Sequence changes in a nanobody against a 2Fe-2S iron-sulfur cluster-binding protein from Hyphomicrobiales

Target sequence: MSISSVSSRRRRSIDPDTKPFTLSLARSGAEIQVRAGQTMLAALQEGGIDIATSCCGGICGACKVGWIEGKPVHRDRILSPYERERYLMVCVAGSDAERLVLDL

Starting nanobody, numbered sequentially along the chain: QVQLQESGGGLVQAGGSLRLSCAASGSINYDYRWGWYRQAPGKQRELVAVIFYRFTRYADSVKGRFTISRDNAKNTVYLQMDSLRPEDTAVYYCNADRPGSPEDDYWGQGTQVTVSS

The two are predicted to dock like this:
């Protein structure tokens, strides 16, 4: 239970970044837990996955990763709608599903 | 250099079935991500299905009706399309790509699928 019980109730409803989810890495077979409030990039780095980074703000393209299954929430400023069907930016993207399969 | 060639398109009545094939020429192996996309007149190209290793993804509009599969020995990917509807009418494109290799993003020329009511 958080110190701010009221805040946790207010955040319960909609934000995918407040819910944990699992990254399944299709090439390696590894599974990595993304904690509530944690970025995919941070979770991948904790799991020992080396991801190219430059700006970490979703504008340079360095953290672009392919995805296969799931419902990603895209927060970058550079991918077209078409590209988002194939890629996401792990530094800023989230997930609306409990599991997201990455091309890693 | 890889070339992709789709086949199996045509005219079919609603409720019918078609099987699309996409054969690759050149060296392409199991670690490519394969996909089928479609574009109807006046619409943007959209994902239909993707296959990579043991994972697949389908557009919501085709789940339960379409099945993507791969024959590694023939270097070929298939799209089995069942319970076809007029809204499935489009040009269907095959794609194969490999992450980290921007030059390894190949597209076929497309095959027309027309579903009459």
């Amino acid at each position: 239970m958080s110190i701010s019980s009221v805040s946790s109730r207010r955040r319960r409803s909609i934000d995918p970044d407040t819910k944990p989810f699992t990254l399944s890495l299709a090439r390696s077979g590894a599974e990595i837990q993304v904690r509530a409030g944690q970025t995919m990039l941070a979770a991948l780095q904790e799991g020992g996955i080396d991801i190219a980074t430059s700006c970490c703000g979703g504008i340079c393209g360095a953290c672009k990763v392919g995805w296969i299954e799931g419902k990603p929430v895209h927060r970058d400023r550079i991918l077209s709608p078409y590209e988002r069907e194939r890629y996401l930016m792990v530094c800023v993207a989230g997930s609306d599903a409990e599991r997201l399969v990455l091309d890693l | 250099q890889v070339q992709l060639q789709e086949s199996g398109g045509g005219l079919v009545q609603a409720g019918g079935s078609l099987r699309l094939s996409c054969a690759a020429s050149g060296s392409i192996n199991y670690d490519y991500r394969w996909g089928w996309y479609r574009q109807a007149p006046g619409k943007q190209r959209e994902l239909v299905a993707v296959i990579f290793y043991r994972f697949t993804r389908y557009a919501d509009s085709v789940k339960g009706r379409f099945t993507i599969s791969r024959d590694n020995a023939k270097n070929t990917v298939y799209l089995q399309m069942d319970s076809l509807r007029p809204e499935d009418t489009a040009v269907y494109y095959c794609n194969a790509d490999r992450p980290g290799s921007p030059e390894d993003d190949y597209w076929g020329q497309g095959t027309q699928v027309t579903v009459s009511s």

Structures and outcomes were computed rather than measured, with each effect inferred by comparing predicted interfaces.

1. F55V/R57Y/D105R ranked worse than the starting design, which remained the template. In the template's CDR2, Phe55 lay against target Ala26, Ile68, Glu69 and Val101. Binder Arg57 rested on target Trp67 and Ile68, hydrogen-bonded to the Ile68 and Glu85 backbones, and formed a salt bridge with Glu85. Asp105 in CDR3 paired with target Arg86, which an arginine would probably repel. The mutant could not be placed reliably, so its contacts were unknown.

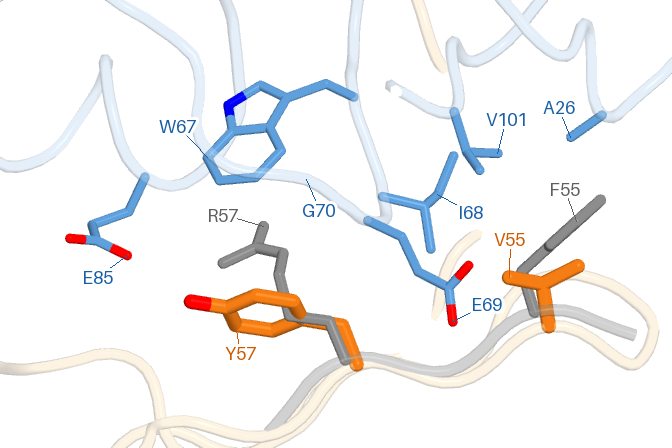
R57Y and F55V overlaid on the template pose near target Trp67, Ile68, Glu85 and Val101, with old side chains gray, new ones orange and target residues blue. Each close-up shows one of several predicted models, with close polar atoms joined by dashes; the description keeps to bonds found in a majority of the models.

2. Computed binding went down with F52D/T56Y/R57I, and no dependable pose emerged. Phe52 in CDR2 had covered target Ala26, Arg27, Ile68 and Asp103, whereas binder Thr56 only grazed target Ile68 and Glu69. Aspartate offered less nonpolar surface, and isoleucine lacked the polar tip of binder Arg57.

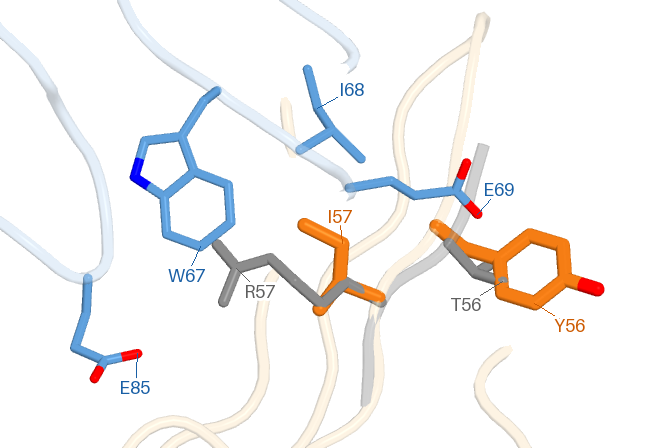
R57I and T56Y overlaid on the template pose beside target Trp67, Ile68, Glu69 and Glu85.

3. Y53L/D97E was expected to be a weaker binder. Tyr53 in CDR2 had leaned on target Ala26 and Arg27, while Asp97 in CDR3 formed a salt bridge with target Arg86 and a hydrogen bond with Tyr87. The changes removed a ring and lengthened an acid, but the uncertain pose did not show which mattered.

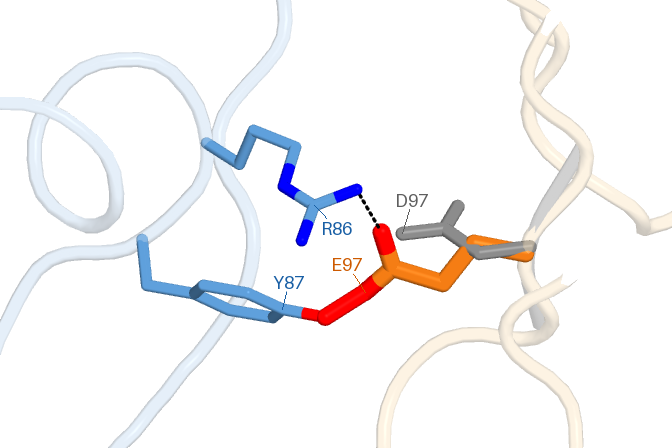
D97E with target Arg86 and Tyr87.

4. F55W/R57L/R98E was expected to hurt, and its placement was unresolved. Tryptophan enlarged the binder ring facing target Ile68 and Val101, and leucine removed the charge that had paired with target Glu85. The charge reversal in CDR3 affected Arg98, which had scarcely reached target Arg27.

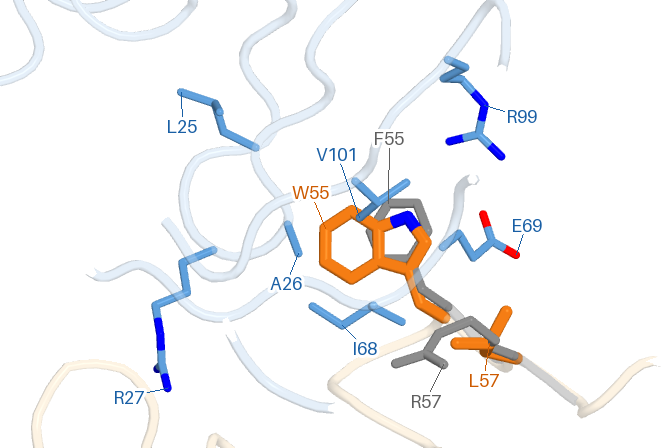
F55W and R57L superimposed on the template pose near target Ala26, Ile68, Glu69 and Val101.

5. F52D/T56N ranked below the template, without a trustworthy pose. Binder Arg57 was intact here, and Thr56 had made little contact. Suspicion therefore fell on binder Asp52, which replaced a packed ring with a negative charge, possibly close to target Asp103.

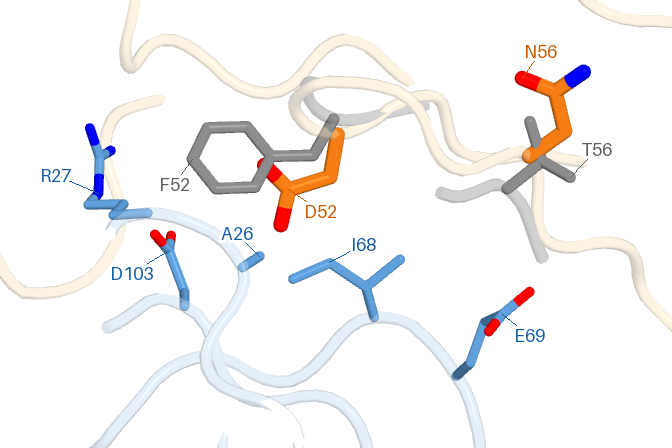
F52D and T56N overlaid on the template pose among target Ala26, Arg27, Ile68, Glu69 and Asp103.

6. With D31Y/F55Y/R57V, predicted binding fell. Asp31 in CDR1 had held target Arg27 through a backbone hydrogen bond and a salt bridge. The mutant gave up the charged partners of both target Arg27 and Glu85 and added a hydroxyl to the ring at binder position 55. Its own contacts could not be established.

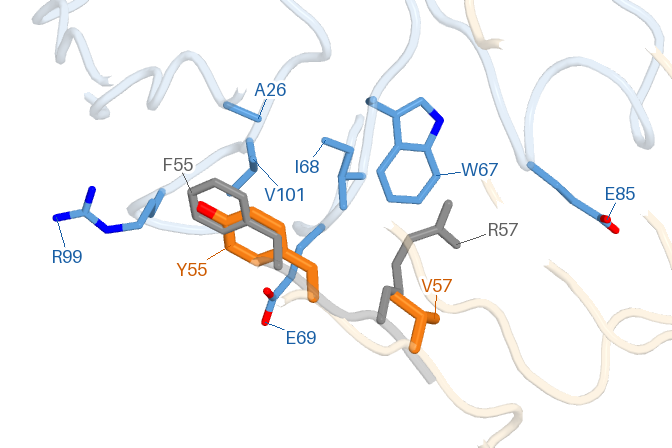
F55Y and R57V near target Ala26, Trp67, Ile68, Glu85 and Val101.

7. Y53I/R57P ranked worse and yielded no credible complex. Isoleucine replaced the flat ring lying on target Ala26 and Arg27 with a branched chain. Proline could not reproduce the hydrogen bonds of binder Arg57 and may also have distorted CDR2.

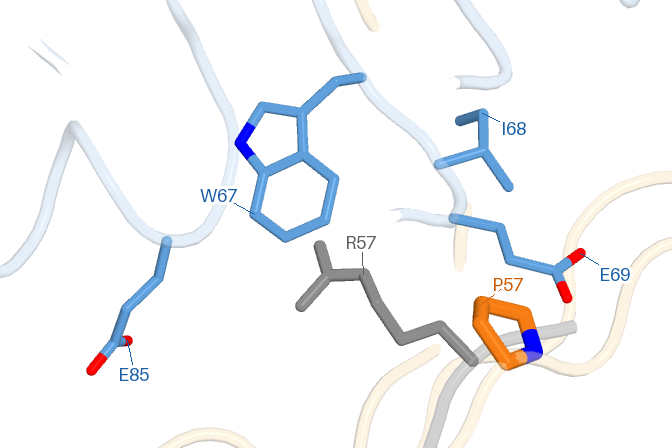
R57P beside target Trp67, Ile68, Glu69 and Glu85.

8. A weaker binder was predicted for D31G/F55R. Glycine removed the acid paired with target Arg27, and arginine put a charge where binder Phe55 had met the nonpolar target residues Ala26, Ile68 and Val101. Either could have been costly, but the pose was too uncertain to tell.

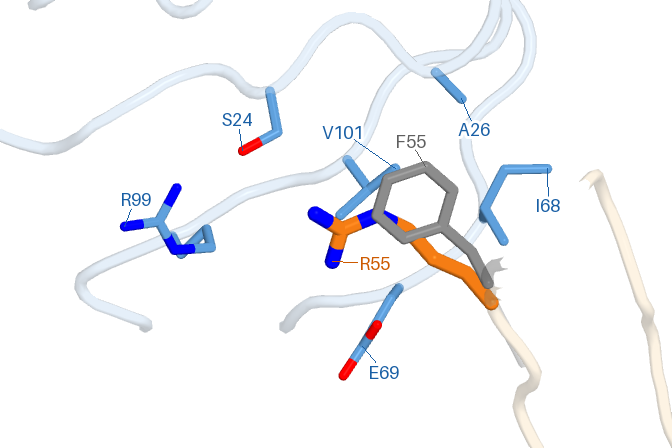
F55R near target Ala26, Ile68, Glu69 and Val101.

9. F55I/R57H lowered computed binding and left the pose in doubt. Isoleucine kept binder position 55 hydrophobic but changed its shape. Histidine, shorter than arginine and mostly uncharged, was probably unable to span target Ile68 and Glu85.

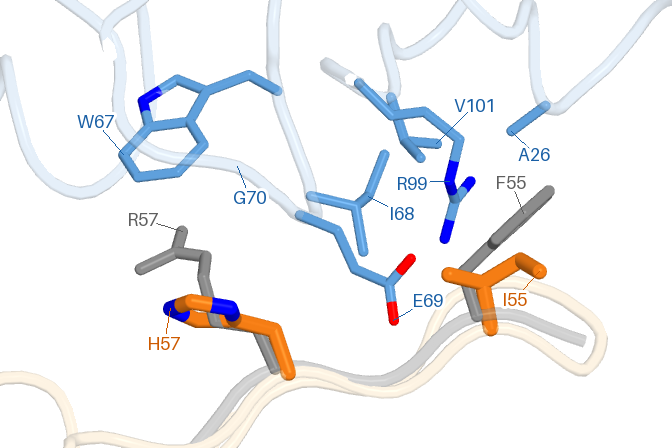
R57H and F55I laid onto the template pose near target Ala26, Trp67, Ile68 and Val101.

10. R57P/D105I was expected to hurt, so the starting design remained the template. The changes eliminated the binder's salt bridges to Glu85 and Arg86, neighbors on a target helix. No reliable model showed what took their place.

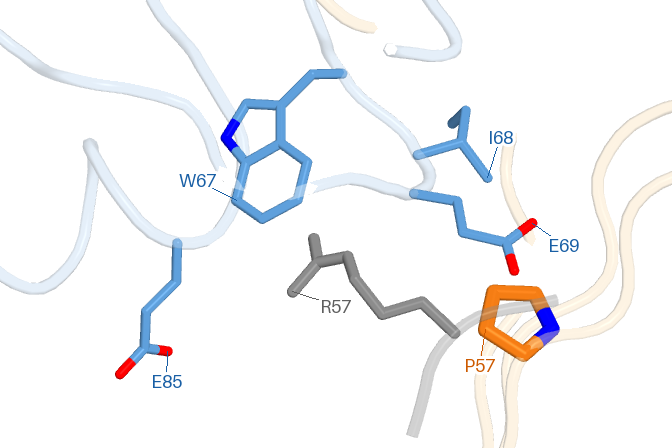
R57P with target Trp67, Ile68, Glu69 and Glu85.

11. D97E/R98Y/P99G ranked far better and became the template. In CDR3, Glu97 kept the salt bridge to target Arg86 and the hydrogen bond to Tyr87, and now also packed against Tyr87. Binder Tyr98 lay against target Arg27, which Arg98 had only brushed, while Gly99 largely gave up the proline's contacts with Arg27 and Asp103. Replacing a like charge near target Arg27 with an aromatic ring may have helped.

Elsewhere, binder Arg33 in CDR1 traded its packing on target Arg86 and its hydrogen bonds to the Trp67 and Arg86 backbones for packing on Ile68. Binder Thr56 gained a backbone hydrogen bond to target Glu69, and Arg57 bonded to the target Trp67 backbone. No single change could be credited, particularly as D97E had also appeared in the lower-ranked mutant 3.

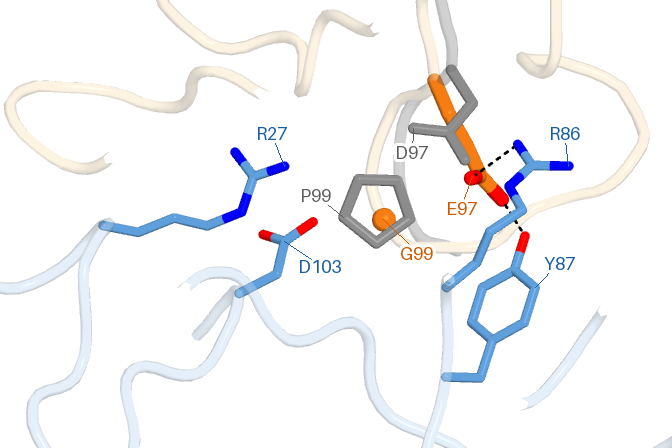
D97E and P99G with target Arg27, Arg86, Tyr87 and Asp103.

12. Computed binding dropped sharply with R57T/Y98F, which had no convincing pose. In the new template, binder Arg57 hydrogen-bonded to the backbones of target Trp67, Ile68 and Glu85, a network probably beyond the reach of threonine. Phenylalanine retained the ring that had met target Arg27, making R57T the likelier cause.

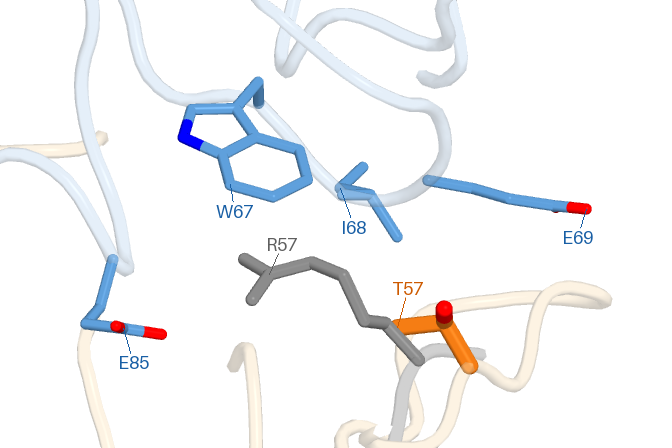
R57T beside target Trp67, Ile68, Glu69 and Glu85.

13. F52L/T56S was expected to be a stronger binder and was carried forward as the template. Binder Leu52 touched the same target residues as phenylalanine (Ala26, Arg27, Ile68 and Asp103), and Ser56 preserved the backbone hydrogen bond to target Glu69. Binder Tyr53 gained a hydrogen bond to target Arg27. The smaller side chains may have let CDR2 settle more favorably, although their effects were not separated.

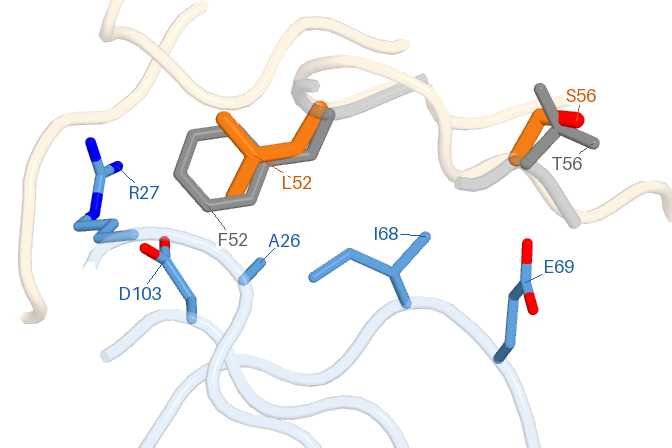
F52L and T56S with target Ala26, Arg27, Ile68, Glu69 and Asp103.

14. L52P/F55L ranked far worse and could not be positioned with confidence. Both changes shrank binder side chains that had packed on target Ala26 and Ile68, and proline also constrained the backbone. Hydrophobic character alone was apparently insufficient.

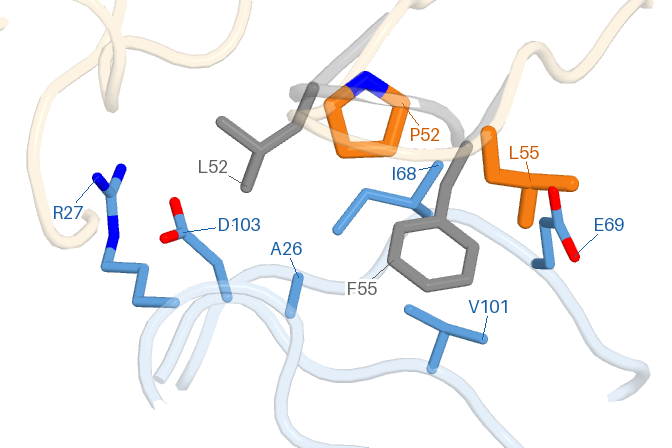
F55L and L52P overlaid on the template pose near target Ala26, Arg27, Ile68 and Val101.

15. S56H/R57M was expected to hurt substantially. Binder His56 kept the backbone hydrogen bond to target Glu69, but Met57 retained only packing on target Trp67 and lost the arginine's hydrogen bonds, the most plausible cause. Binder Arg33 shifted back toward target Trp67 and Arg86, losing its packing on Ile68 and a salt bridge it had acquired with Asp103. Binder Leu52 also left target Ala26.

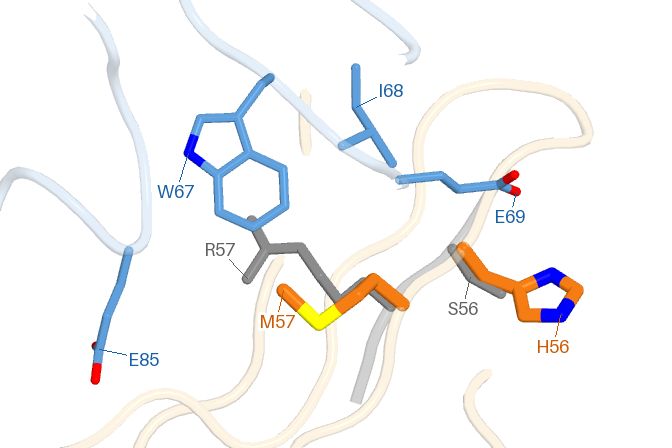
R57M and S56H with target Trp67, Ile68, Glu69 and Glu85.

16. A much weaker binder was predicted for D31M/Y53T/D105A, whose pose was unreliable. Threonine removed the binder tyrosine that packed on and hydrogen-bonded to target Arg27, and alanine removed an acid paired with target Arg86. Binder Asp31 had by then bonded to Arg27 only through the backbone, so the effect of methionine was less clear.

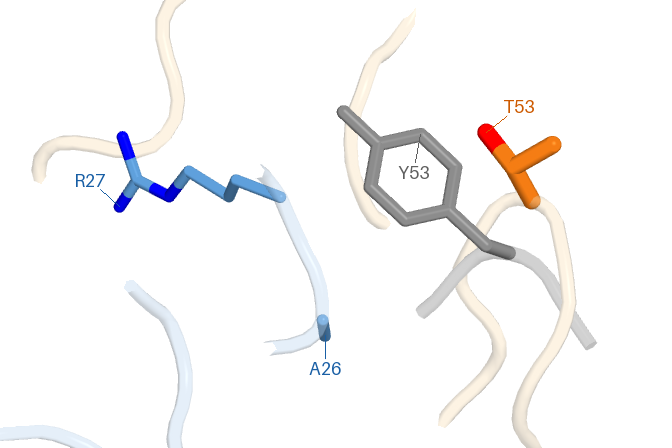
Y53T beside target Ala26 and Arg27.

17. R33D/R57N/N95Y ranked worse than the template. Binder Asp33 formed salt bridges with target Arg27 and Arg86, but sat near the like-charged Asp103, formerly a partner of Arg33. Binder Asn57 kept its packing and hydrogen bond only at target Ile68. In CDR3, Tyr95 lost the asparagine's hydrogen bond to target Arg86 and hardly contacted Arg86 or Tyr87. Framework Leu47 gained packing on target Arg86, but binder Asp105 lost its salt bridge there and Leu52 left target Ala26. The new charge pairs apparently did not offset these losses.

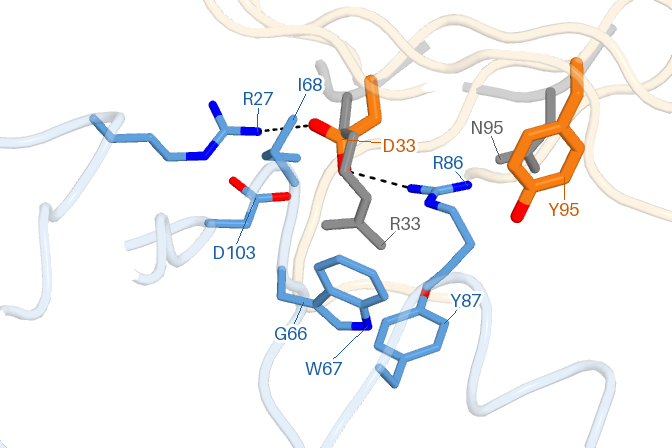
R33D and N95Y among target Arg27, Trp67, Ile68, Arg86, Tyr87 and Asp103.

The best design was mutant 13, carrying F52L/T56S/D97E/R98Y/P99G. It ranked far better than the starting nanobody, and its interface was predicted with confidence.

Final sequence: QVQLQESGGGLVQAGGSLRLSCAASGSINYDYRWGWYRQAPGKQRELVAVILYRFSRYADSVKGRFTISRDNAKNTVYLQMDSLRPEDTAVYYCNAEYGGSPEDDYWGQGTQVTVSS

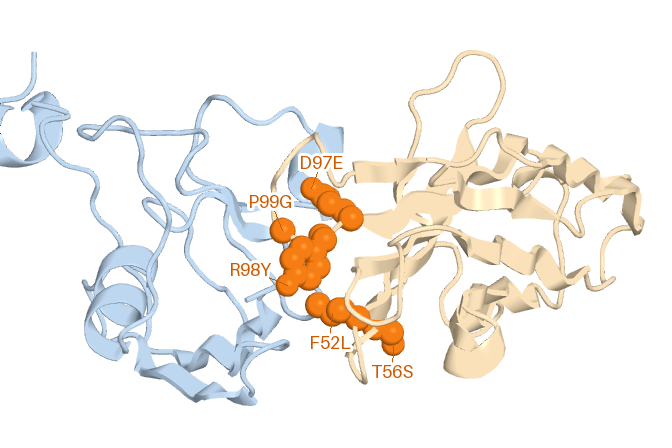
The final complex, with the target pale blue, the binder pale orange and side chains that differ from the start shown as orange spheres.

Although no change was tested alone, the predictions favored a CDR2 that combined nonpolar packing with hydrogen bonds to the target backbone. Binder Leu52 and Phe55 covered target Ala26 and Ile68, while the long, hydrogen-bonding Arg57 linked target Trp67, Ile68 and Glu85. Target Arg27 was best served by aromatic neighbors, binder Tyr53 and Tyr98. Target Arg86 called for acidic and polar partners, supplied by binder Glu97, Asp105 and Asn95. Binder Arg33 paired with target Asp103, and framework Tyr37, Arg45 and Trp107 packed around target Tyr82. A small residue sufficed at binder position 56, and glycine was accommodated at 99.

The predictions argued against aspartate or proline at binder position 52, and against replacing Asp31, Tyr53, Phe55, Asp105 or, most consistently, Arg57. Every mutant that altered one of these five residues ranked below its template.